Target, the SOUL heme-binding protein from Flavobacteriales: MIKFKILFTFLLLNTSIAMSQKYETQEYKIVDQIDKVEIRYYPSAAMIKVSADMGRNNNFGKLFRYIAGGNKSAEKIAMTTPVYMSNDNRTMEFVLPRKFISNDAPVPIDSDVETYISEPKYFAAIRYSGYSNERKEKQYKEQLINAIEEGKLKVLSDHYVLSYDGPTKFYNRRNEILIQVNYSD

Starting design, a 65-residue minibinder: MSEEEKELLRLLIEARKKAREGSPEFDKVYNQIRELIIKIDGIVPTRGEMFLIFLQFLEDISAME

The site centred on a hydrophobic surface formed by the target's helical residues F60, L63, F64 and I67 and its strand residues V83, M92 and F94. Target loops carrying P167 and R173 bordered it. The binder laid helix 3 against this surface, with further contacts from its other helices. All structures and changes in binding described here were computed, and none was measured. Each variant was compared with the reference, the best design up to that point.

The first edit was L52Q, in helix 3, where leucine lay against target V83, S163, Y164 and D165. The variant ranked lower than the starting design. It could not be placed reliably on the target, so its contacts were unknown. A polar amide was probably a poor substitute for a hydrocarbon here, since burying it costs hydrogen bonds to water.

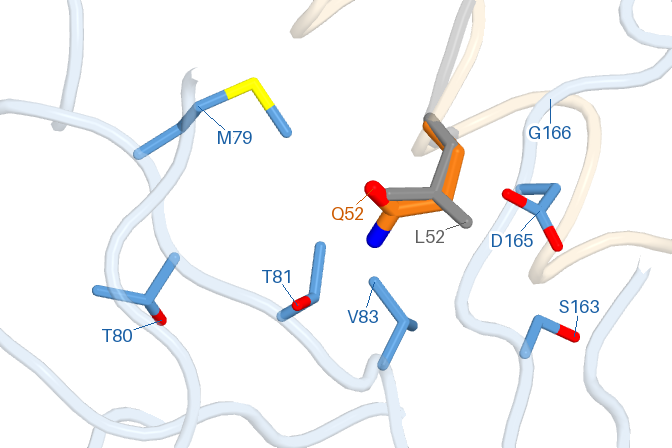
L52Q overlaid on the earlier pose near target V83, S163 and D165, with the old side chain gray, the new one orange and target residues blue. The close-ups each come from a single predicted structure, whose polar contacts are dashed; the text follows the consensus of the predictions, so the two can differ.

F54V shortened a helix 3 side chain that rested on target F64. Predicted binding was weaker. Again no dependable pose emerged, but valine plausibly lacked the reach and broad face with which one phenyl ring meets another.

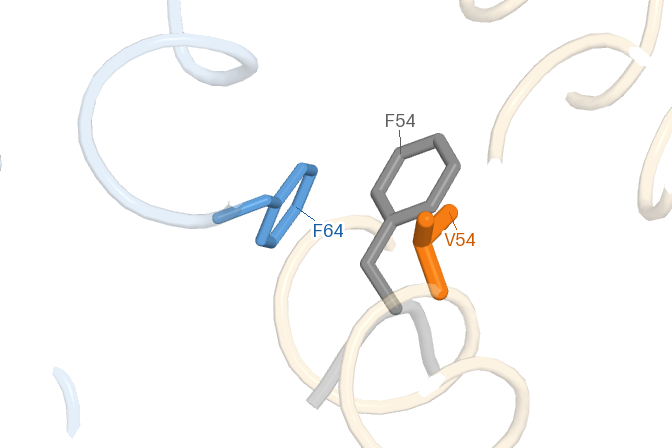
F54V beside target F64.

In helix 1, L12K replaced a leucine that touched target F8. The modelled interaction got stronger, and this variant became the reference. The lysine had no lasting partner on the target. Elsewhere, binder D27 gained a hydrogen bond to target N57 while losing contacts with N58, and binder D41 met target F170. Lysine may have suited a position facing water, although the contacts offered no clear explanation.

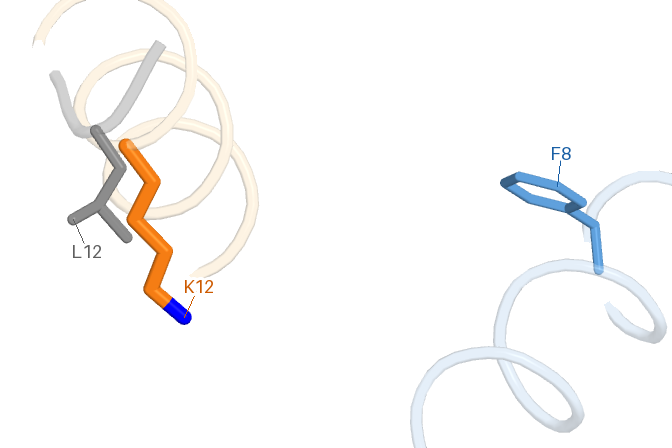
L12K with target F8.

I53F put an aromatic ring in helix 3 where isoleucine touched target P167. This variant ranked higher, and the edit was carried forward with L12K. Phenylalanine kept the contact with target P167 and also reached T168. Aromatic faces often stack well on proline, so better coverage of this loop was a likely reason, despite a few contacts lost elsewhere.

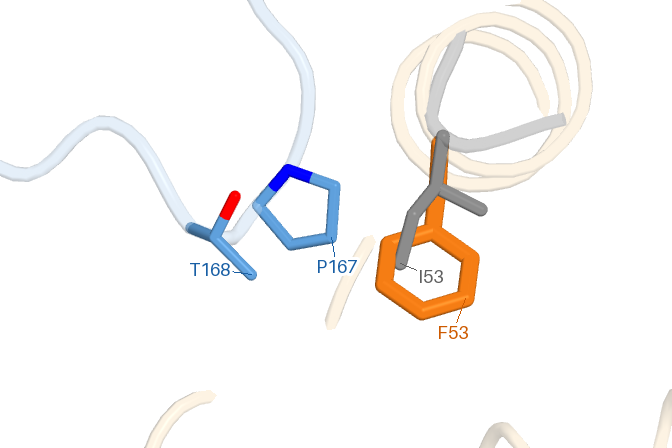
I53F beside target P167 and T168.

F57G removed the side chain from a binder loop residue that had no persistent contact with the target. Predicted binding was stronger, and the reference now carried L12K, I53F and F57G. Glycine made no lasting contact either, but binder F51 gained packing against target I67, as did binder L55 against target F94 and binder R16 against target F64. Glycine allows backbone angles that other residues resist, which may have eased the turn after helix 3 and let its neighbours settle.

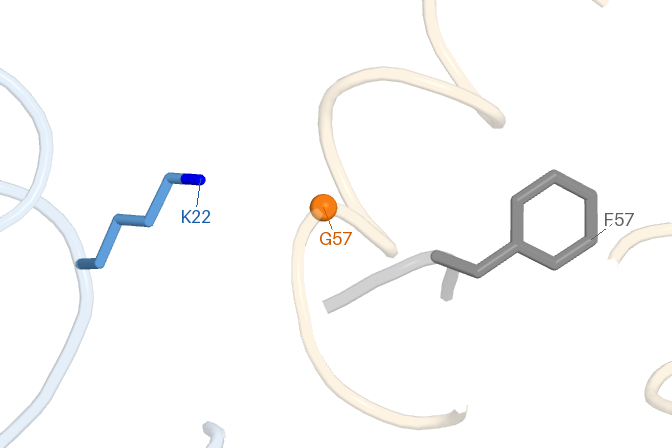
F57G near target K22.

F53A cut the binder's ring on target P167 and T168 back to a methyl group. The modelled interaction got weaker. Alanine still touched P167 but no longer reached T168, supporting the idea that the ring contributed by covering more of the loop.

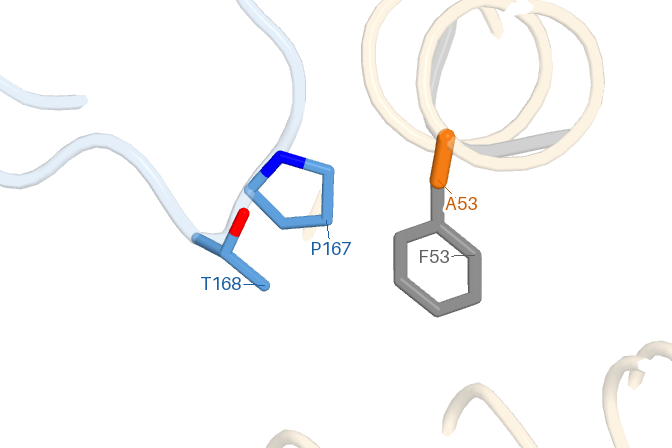
F53A beside target P167 and T168.

A19V enlarged a helix 1 alanine that sat against target G61 and F64. It ranked below the reference. Valine touched target F64 and R65 but left G61, and binder R16 lost its contact with F64. The branched side chain may have been too bulky where the two helices approached closely.

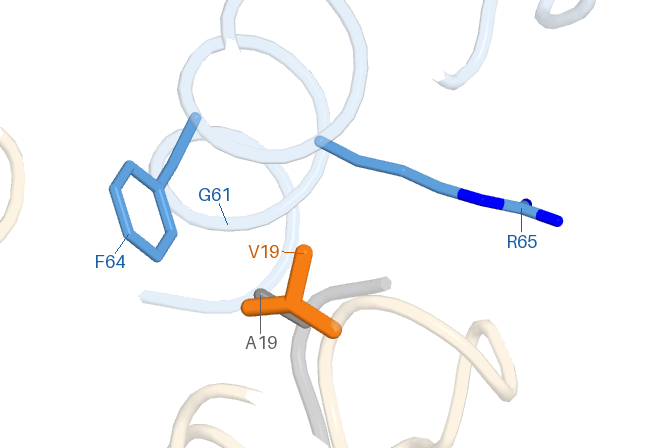
A19V among target G61, F64 and R65.

R47F changed a helix 3 residue with two roles: the arginine hydrogen-bonded to target N57 and the backbones of G55 and N89, and it also lay against F60 and M85. Predicted binding was far weaker. Phenylalanine contacted target F60, M85 and N89 but could form none of those hydrogen bonds, and binder P24 and D27 also lost bonds to target N57 or N58. Hydrophobic contact alone apparently could not replace this polar network.

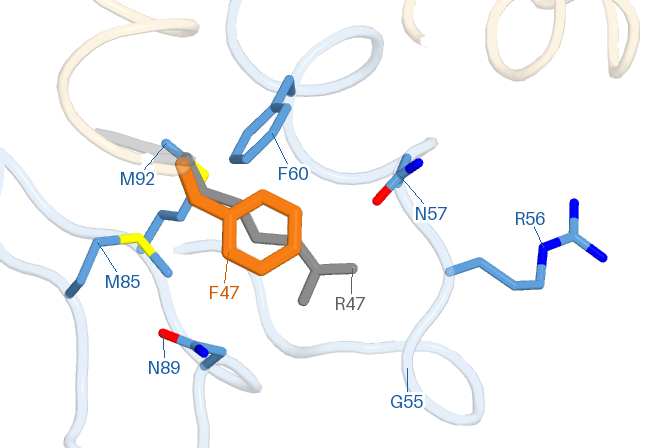
R47F among target G55, N57, F60, M85 and N89.

L8Y altered a helix 1 leucine that only grazed target T168. The variant ranked lower. Tyrosine found no stable partner, while contacts shifted elsewhere: some formed, but binder R16, A19 and R20 lost their respective contacts with target F64, G61 and R65. The cost may have come indirectly, through a shift of helix 1.

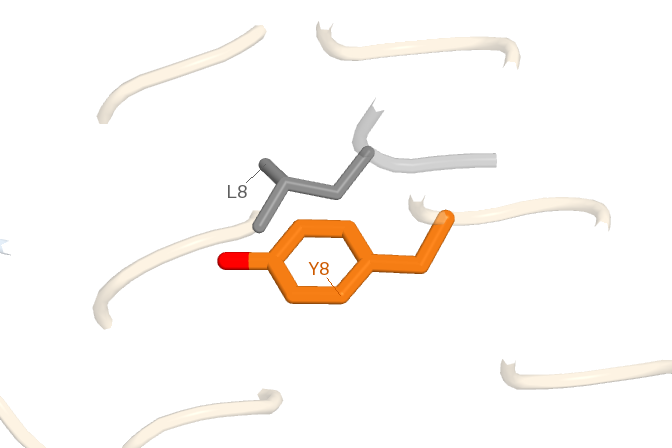
L8Y with the old binder overlaid on the new pose, and no target residue near enough to draw.

L52Y placed a large ring where the binder's leucine met target V83 and S163 through D165. The modelled interaction got much weaker. Yet tyrosine kept those partners, added target M79 and T81, and hydrogen-bonded to the backbones of T80 and V83, so the contacts alone did not explain the result. Crowding or the cost of burying a hydroxyl may have outweighed them. Together with L52Q, this suggested a pocket suited to a medium-sized, nonpolar side chain.

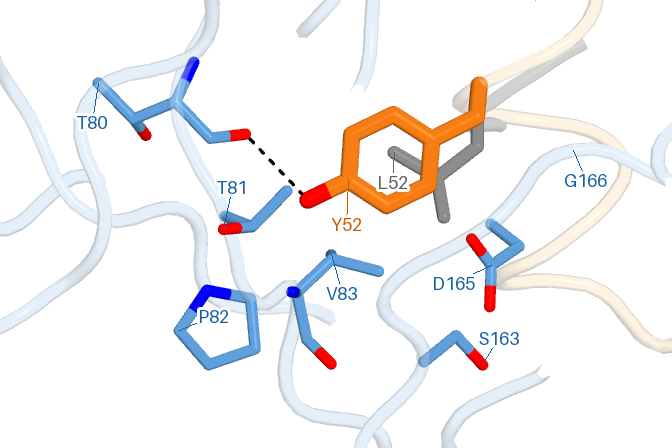
L52Y among target T80, T81, V83, S163 and D165.

A19Y brought tyrosine to the binder position where alanine faced target G61 and F64. This variant ranked far lower. The ring touched both residues, but binder R16 left target F64, and the backbones of binder R20 and P24 lost hydrogen bonds to target R65 and N58. As with valine, extra bulk probably held the surrounding surfaces apart, and the larger residue cost more.

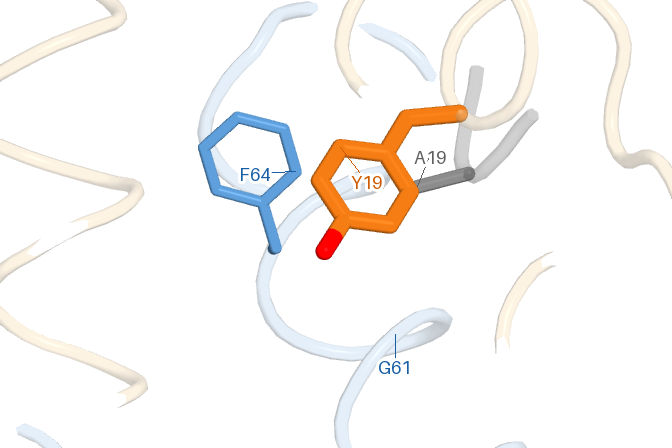
A19Y beside target G61 and F64.

F53W exchanged the binder's phenyl ring on target P167 and T168 for an indole. Weaker binding was predicted. Tryptophan kept only P167, and binder R47 traded a hydrogen bond to the backbone of target N89 for one to R56. Isoleucine, alanine and tryptophan had all missed T168, which suggested that shape mattered here more than size alone.

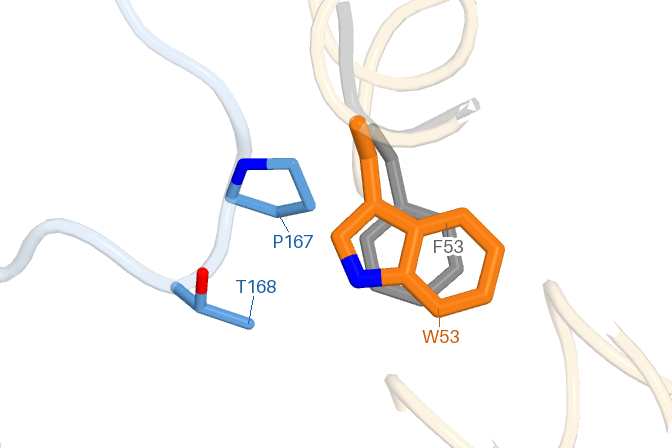
F53W beside target P167 and T168.

In helix 4, E59R reversed the charge of a glutamate that just brushed target K22. Predicted binding was about the same, and the edit was not kept. Arginine made no sustained contact with the target, so this position probably contributed little with either charge.

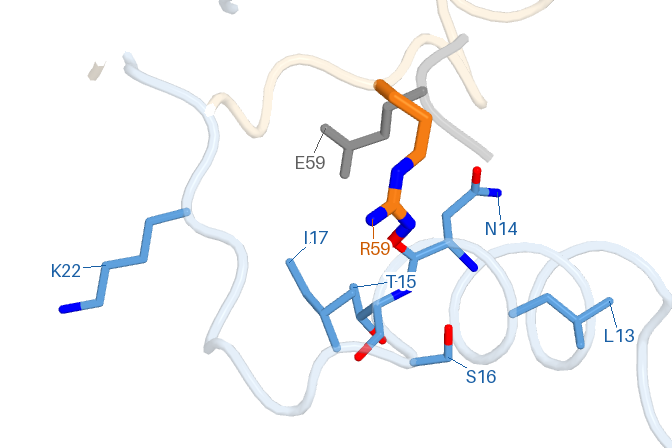
E59R near target L13 through I17 and K22.

F54K introduced a charged, flexible side chain where the binder's ring met target F64. The modelled interaction became far weaker. Lysine still touched F64, but binder R16, A19 and R20 lost contacts along the same target helix. Read alongside F54V, this suggested that the broad nonpolar ring both covered F64 and helped seat helix 1.

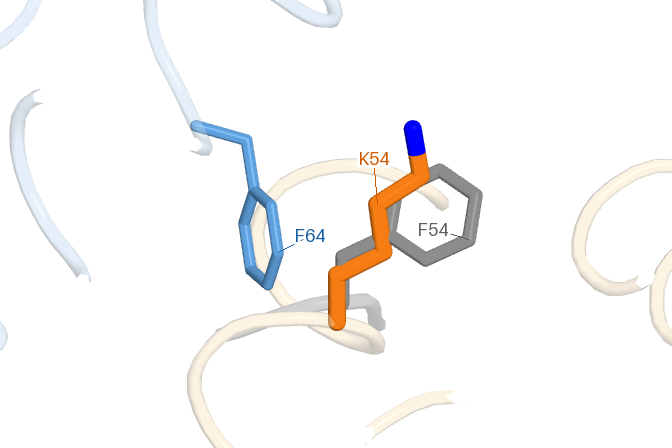
F54K beside target F64.

E49D shortened the helix 3 glutamate that formed a salt bridge with target R173. The variant ranked below the reference. Aspartate kept the bridge and added contact with target P167, leaving no obvious cause among the contacts. Poorer bridge geometry or aspartate's lower preference for helices might have been responsible.

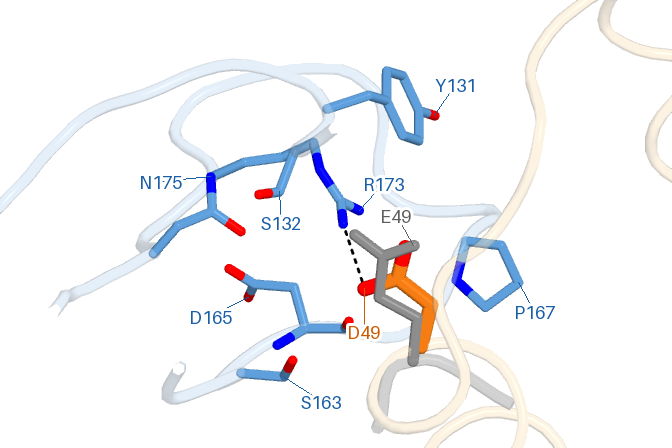
E49D near target S132, P167 and R173.

The best design overall carried L12K, I53F and F57G, and it ranked far higher than the start.

Its sequence was: MSEEEKELLRLKIEARKKAREGSPEFDKVYNQIRELIIKIDGIVPTRGEMFLFFLQGLEDISAME

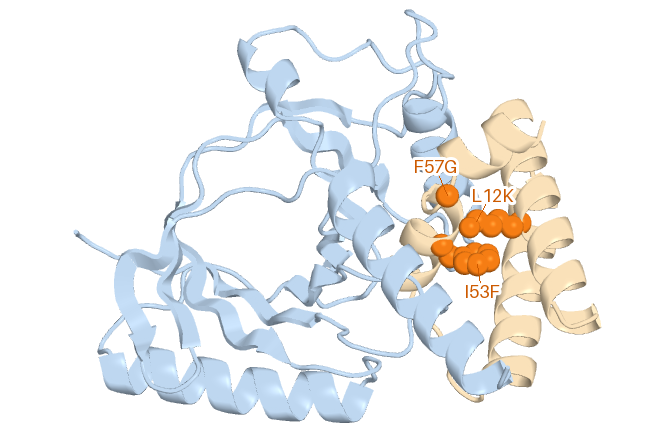
The whole final complex, with the target pale blue, the binder pale orange and the side chains that differ from the start as orange spheres.

The predictions favored a binder whose helix 3 matched the target's hydrophobic surface in both shape and chemistry. That meant leucine at binder position 52 against target V83 and Y164, phenylalanine at 53 across target P167 and T168, and phenylalanine at 54 on target F64. Binder F51 and L55 also lay in this core, although neither was varied. Around it, the preferred polar residues were binder R47, bonding to target G55, N57 and N89, and binder E49, paired with target R173.

Small residues were favored at two binder positions: alanine at 19, close against the target helix, and glycine at 57, in the loop after helix 3. Lysine was preferred to leucine at 12, while reversing the charge at 59 made little difference. The changes to avoid, as far as the predictions went, were extra bulk at 19, tyrosine at 8, polar or oversized side chains at 52, replacement of either phenylalanine at 53 or 54, a shorter acid at 49, and loss of the hydrogen bonding at 47.